The starting design was an 87-residue minibinder that laid its second and third helices against a helical face of the target, the cellobiose-specific IIA component of a phosphotransferase system from Halobacteroidaceae.

Target sequence: MSQQVNLNKVAFNITLHGGNAKDLAHDALKAAKEGNNERAENLLEEAREEFNKGHEVQSQAMKQDDKEDKVYTNMLLAHAMDHLMAAKSEMVLIEELIELHQKVEG

Starting binder sequence: MSEMKKILFEELDREIEFIKKLMEKVKKKDDEGSKKALEDLEFLLENLEDLKKMVEYVPDSDPEFLKLIRNNLKKISQNVRVIAASQ

Modelled complex:
């Protein structure tokens, strides 16, 4: 019972950090479109910090050996990983969009 | 091992090989853009290795779990290709 609650909390934290990273990356894109490149870069750095927190939680969870519910555990973690990977996908594309926007405006 | 799992392992291994080759190419550039790309590629590689571990535990009769792993692989592959195009 306590292991399953802990696992759900882990999956929630991975997803939460991924969502925070996505929001910050979108804020960075908005700042870049408004011409505030310094703020855009700072927001991108914050997005990476949030993403790295999710990654650290994921890495620690992947290292744990729980033989009793490995199918359920890996299914739940795979869902959380899917969320974190979606955040990474948006961050990578947003970074390219900001770079392209700066080249066009510069 | 099921045919679907066997194909998925092969796809994962192929992507791992591609990303490692890309990382070697990016390391040679040694500039600030390449440092960011390497960090992203290292994260993506770690996720590929994690997906390989997860495939070991996928029941042969659970296509939803296999689909979830494959969706993660597709996102990783897309990210790798965007990074490669920027190099």

Binder F43, L44, L51, M54 and I76 covered a methionine-rich patch around target M81 and M85, with polar contacts alongside. All structures and effects described here came from computed models of the interface, not from measurements.

## Trial 1

The substitution P59->W replaced a binder loop proline that rested against target V71. The result was a predicted loss of affinity. Tryptophan found no lasting contact with the target, perhaps because its large ring fitted poorly there. The starting sequence remained the working design.

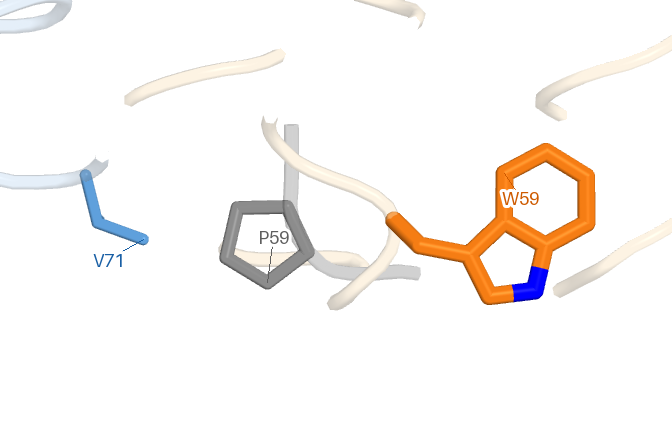
P59->W near target V71, with the old side chain in gray, the new one in orange and target residues in blue. Dashes in these pictures mark polar contacts in a single prediction; the text follows the consensus of the predictions, so the two can differ.

## Trial 2

This trial combined P59->V, N72->R and S86->G. Binder P59 had touched target V71, N72 had lain against target M81 and hydrogen-bonded to the D82 backbone, and S86 had hydrogen-bonded to target E96. Predicted binding trailed far behind the working design, and the set was dropped. No reliable binding arrangement emerged. Arginine may have crowded the interface, or glycine loosened the helix, but the effects could not be separated.

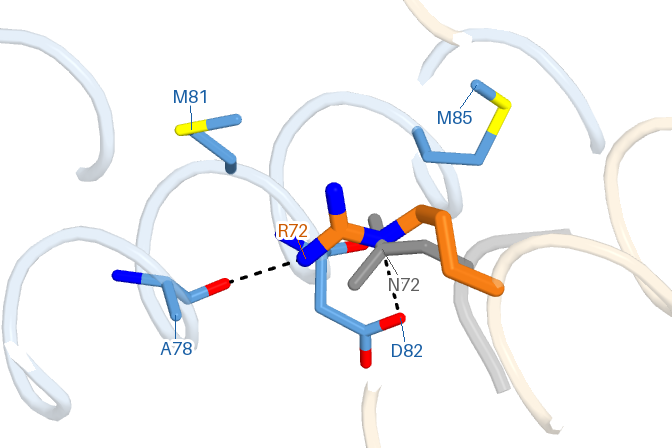
N72->R with target A78, M81, D82 and M85.

## Trial 3

E46->M, L68->E and N79->F came together. Binder E46 had hydrogen-bonded to target H55 and S59, L68 had nestled against target A78, H79 and D82, and N79 had hydrogen-bonded to target S89. Relative to the working design, the set greatly weakened the modelled association and was discarded. The binder's placement became uncertain. Putting an acid beside target D82 was one plausible cause among several.

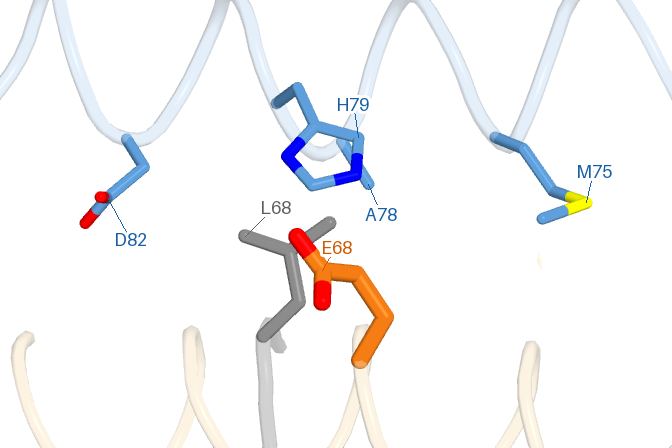
L68->E with target M75, A78, H79 and D82.

## Trial 4

The substitutions were E46->Q, D50->M and N71->Q. Binder E46 had bonded to target H55 and S59, D50 had touched target M62, and N71 had only grazed target D82. Predicted binding dropped, and none was kept.

Q46 held target H55 but lost the S59 bond, M50 spread across target Q58, S59, M62 and M81, and Q71 stayed marginal. Binder D40 gained a salt bridge to target R48. The added contacts apparently did not offset what the set gave up.

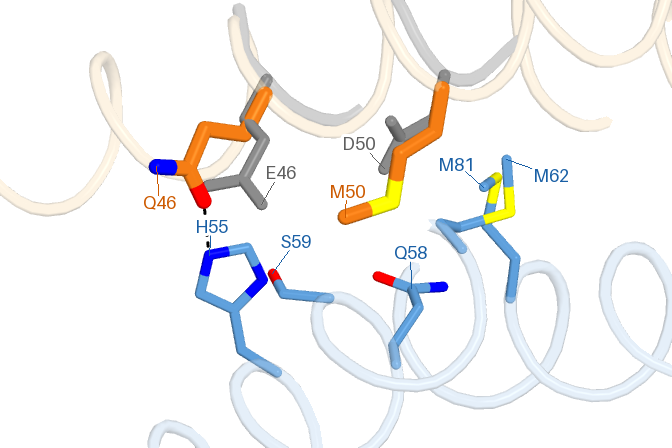
D50->M and E46->Q with target H55, Q58, S59, M62 and M81.

## Trial 5

F65->S replaced a ring on the binder's third helix that lay against target V71, N74 and M75. It counted as a setback for predicted binding and was rejected. Serine reached only target M75, and was probably too small and polar to cover this largely nonpolar patch.

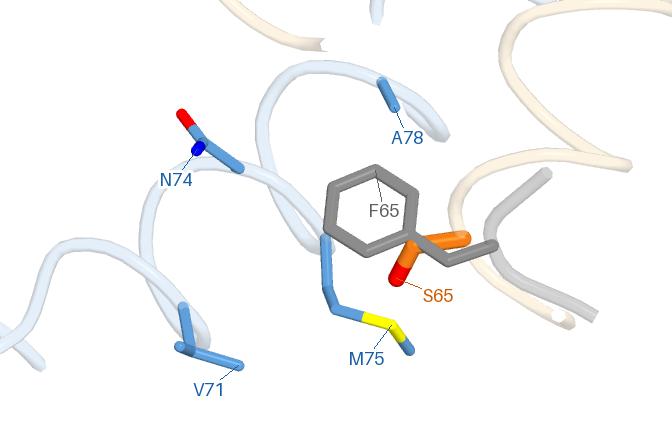
F65->S with target V71, N74, M75 and A78.

## Trial 6

F43->R, L51->A and K75->E were made together. Binder F43 had sat among target F51, H55, M85 and K88, L51 had touched target M81, and K75 had formed a salt bridge with target D82. Against the working design, the variant was predicted to be far weaker and was set aside.

It could not be placed dependably on the target. A charge in a nonpolar site, a shortened hydrophobic side chain and an acid facing target D82 could each have contributed.

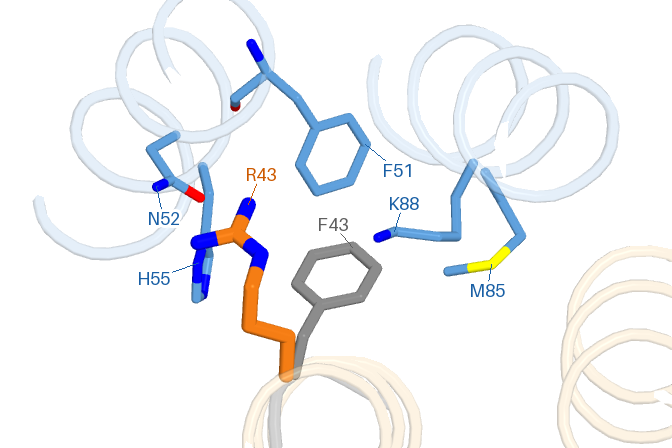
F43->R, with the variant overlaid on the earlier design's pose, beside target F51, N52, H55, M85 and K88.

## Trial 7

E46->M was tried alone, replacing the binder glutamate that hydrogen-bonded to target H55 and S59. Predicted affinity fell, so glutamate stayed. Methionine still leaned against target H55 but made neither bond, suggesting that this position needed polar partners as well as surface contact.

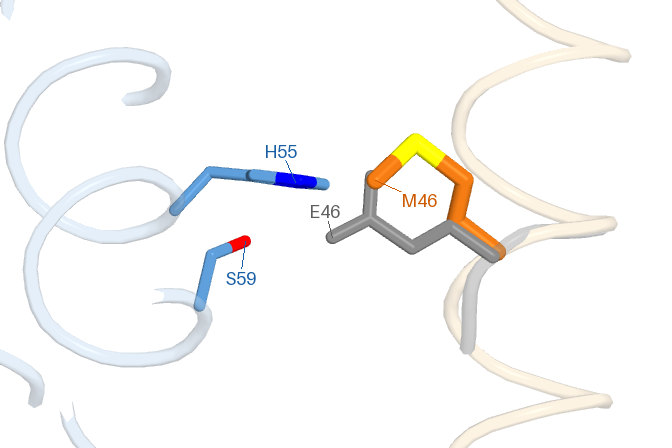
E46->M with target H55 and S59.

## Trial 8

K75->Y replaced the binder lysine that paired with target D82 and lay along M85 and A86. The variant's modelled binding fell short of the working design, which stood. Tyrosine preserved the contacts with target M85 and A86, leaving the missing salt bridge as the likely cost.

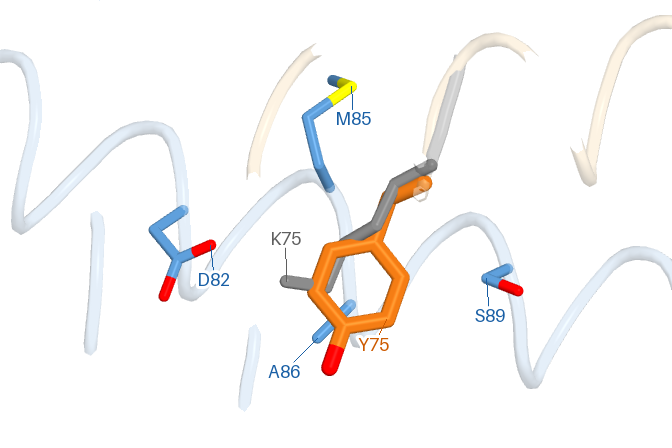
K75->Y with target D82, M85, A86 and S89.

## Trial 9

R81->K changed a third-helix binder residue with no persistent target contact. It left the predicted association about the same and was not adopted. Lysine also stayed clear of the target, as might be expected of a charge-preserving swap outside the interface.

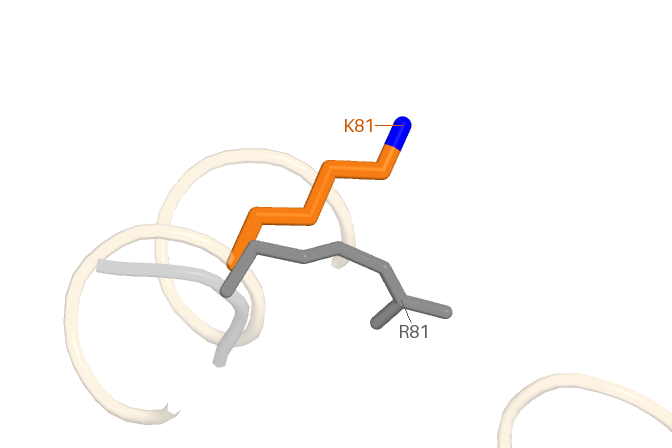
R81->K, with no target residue near enough to be drawn.

## Trial 10

N79->Q lengthened the binder amide that hydrogen-bonded to target S89. With it, predicted binding declined, and asparagine was retained. Glutamine bonded to the backbone of target M85 instead and touched K88 and S89. The longer side chain may have fitted less comfortably between the helices.

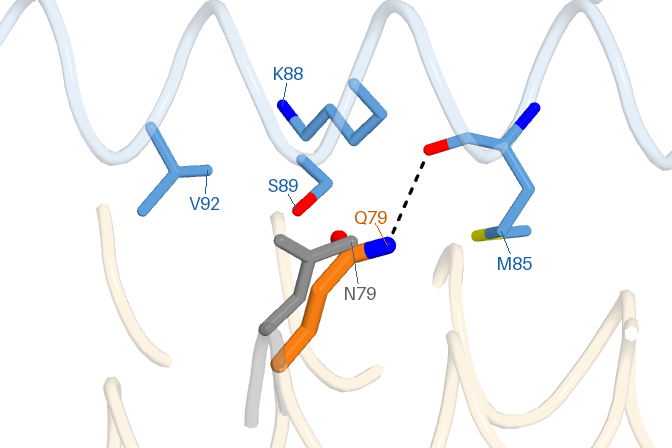
N79->Q with target M85, K88, S89 and V92.

## Trial 11

K75->I put a branched hydrophobic residue in place of the binder lysine contacting target D82, M85 and A86. It was a step back for modelled binding and was dropped. Isoleucine touched only target M85. Like tyrosine, it could not pair with target D82, again pointing to the value of the positive charge.

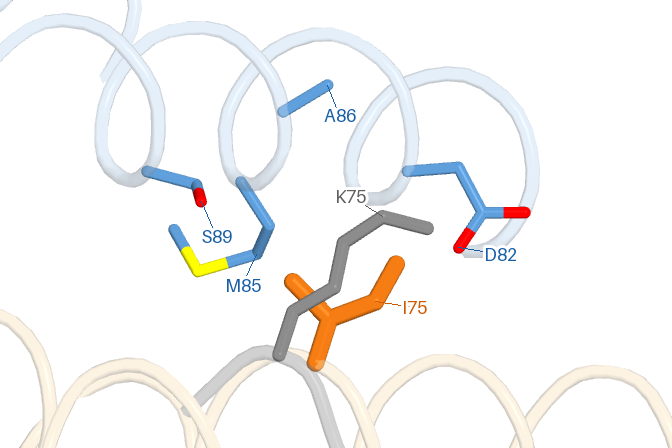
K75->I with target D82, M85, A86 and S89.

## Trial 12

F65->A removed the binder ring that covered target V71, N74 and M75. Compared with the working design, expected binding was weaker, and the substitution was rejected. Alanine merely brushed target M75. Taken with serine, this suggested that the position needed bulk, and that being nonpolar was not enough.

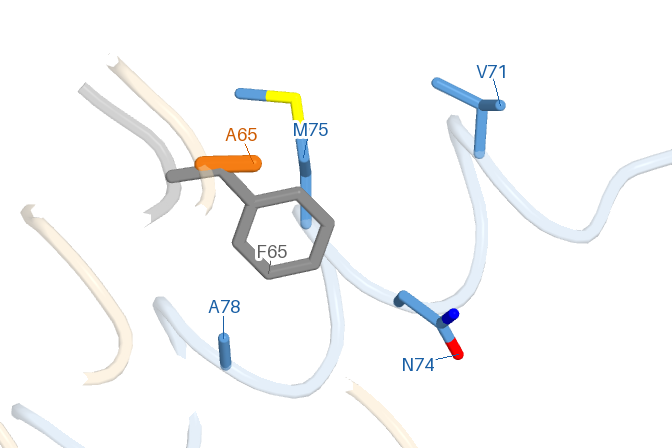
F65->A with target V71, N74, M75 and A78.

## Trial 13

G33->K added a side chain on the binder's second helix, where glycine had made no sustained target contact. It brought a predicted gain in affinity, and the variant became the working design.

Lysine formed salt bridges with target E96 and E99, while binder E39 and D40 gained salt bridges to target R48. Matching the target's acidic patch probably helped, and replacing glycine may also have steadied the helix.

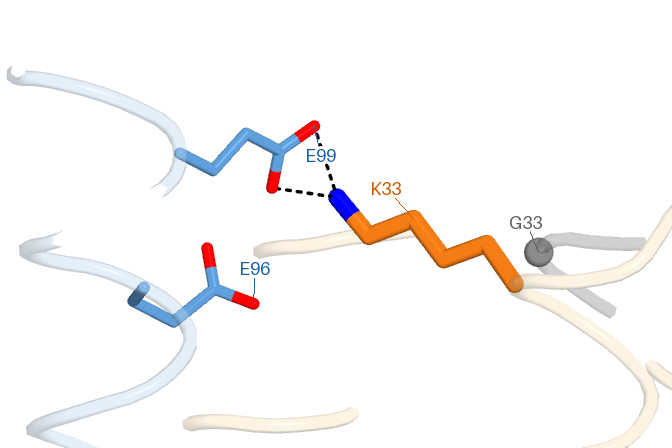
G33->K with target E96 and E99.

## Trial 14

This trial combined K33->L, E46->L and S86->K. Binder K33 had paired with target E96 and E99, E46 had bonded to target H55 and S59, and S86 had bonded to target E96. Predicted binding lagged far behind the working design, and the set was discarded.

L33 lost contact with the target and L46 scarcely reached target H55. The salt bridges to target R48 disappeared, as did binder F43's contact with target L84. K86 took over the pairing with target E96 and E99, but that apparently could not make up for the losses along the second helix.

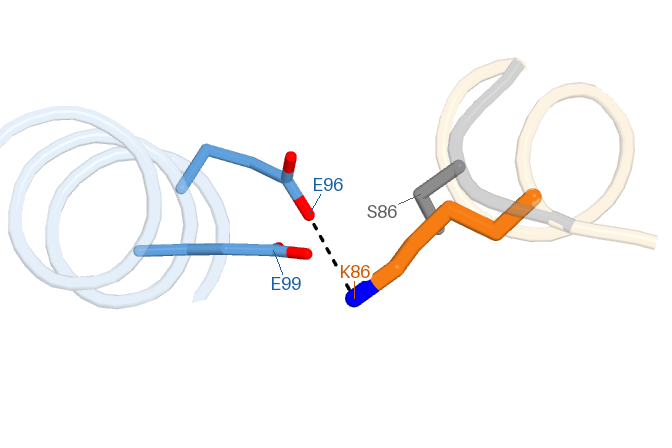
S86->K with target E96 and E99.

## Trial 15

F65->L exchanged the binder ring against target V71, N74 and M75 for an aliphatic side chain. Relative to the working design, it strengthened the predicted association and was carried forward.

Leucine kept target N74 and M75 but not V71. Binder M54 also lost target M81, and binder S86 lost its hydrogen bond to target E96, so the contacts did not explain the gain. Leucine may have offered a better shape while retaining the bulk that serine and alanine lacked.

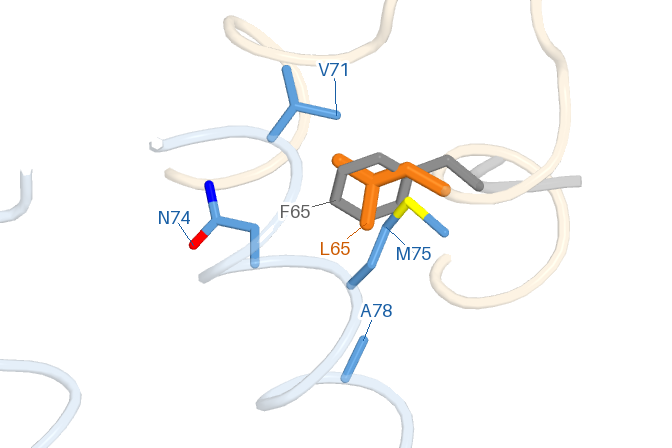
F65->L with target V71, N74, M75 and A78.

## Trial 16

N47->S, P59->K and N79->S came together. Binder N47 had hydrogen-bonded to target Q58 and touched M81 and M85, P59 had met target V71, and N79 had rested against target S89. Predicted binding rose, and all three entered the working design.

S47 kept target Q58 and M85, K59 kept target V71, and S79 bonded to the backbone of target S89. Binder K75 gained contact with target A86 and binder I83 with target V92, while binder L44 lost target M85. The smaller serines may have let the helices settle closer, though no single substitution could be credited.

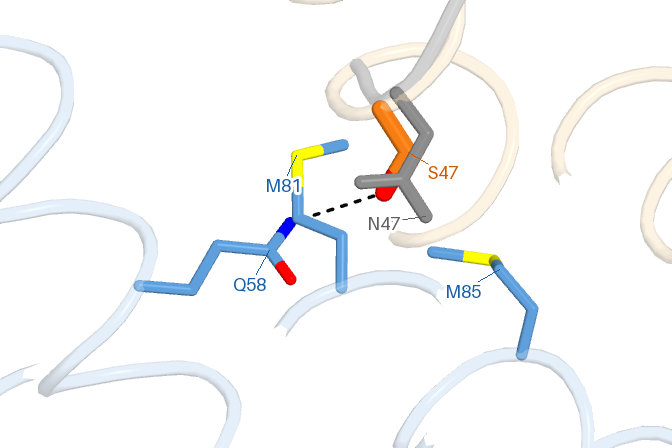
N47->S with target Q58, M81 and M85.

## Trial 17

S79->E replaced the binder serine bonded to the backbone of target S89. It was unfavorable for predicted binding and was not kept.

Glutamate hydrogen-bonded to target S89 and touched V92. Binder S47 shifted from target Q58 and M85 to M81, binder N72 lost side-chain contact with target D82, and binder L44 regained target M85. As with glutamine, a longer side chain here may have disturbed the surrounding fit.

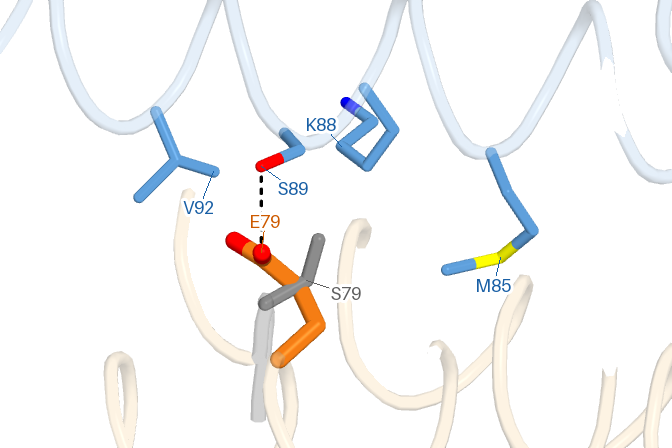
S79->E with target M85, K88, S89 and V92.

## The resulting design

The best design came from trial 16 and carried G33->K, N47->S, P59->K, F65->L and N79->S. Its interface was modelled with confidence, and its predicted binding was far better than at the start.

Final binder sequence: MSEMKKILFEELDREIEFIKKLMEKVKKKDDEKSKKALEDLEFLLESLEDLKKMVEYVKDSDPELLKLIRNNLKKISQSVRVIAASQ

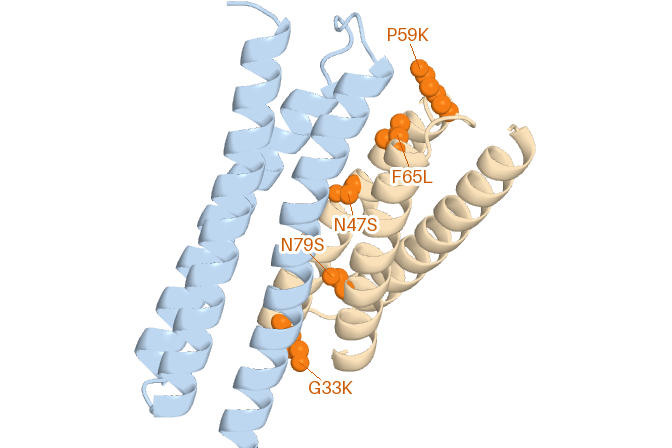
The final complex, with the target in pale blue, the binder in pale orange and side chains that differ from the start as orange spheres.

## What the predictions favored

The favored design covered the target's methionine-rich center with binder F43, L51, M54, L68 and I76, although none of these was tested alone. At binder position 65, beside target M75, the predictions preferred leucine to phenylalanine, and both to serine or alanine.

Around that center they favored matched polar groups: binder K33 facing target E96 and E99, binder K75 facing target D82, and binder E46 bonding to target H55 and S59. Binder E39 and D40 complemented target R48. Serines at binder 47 and 79 and lysine at 59 were supported only as a set.

The predictions argued against trading the charged residues at binder 46 or 75 for uncharged ones, placing long side chains at 79, or putting tryptophan at loop position 59. Extra contacts alone did not reliably improve modelled binding.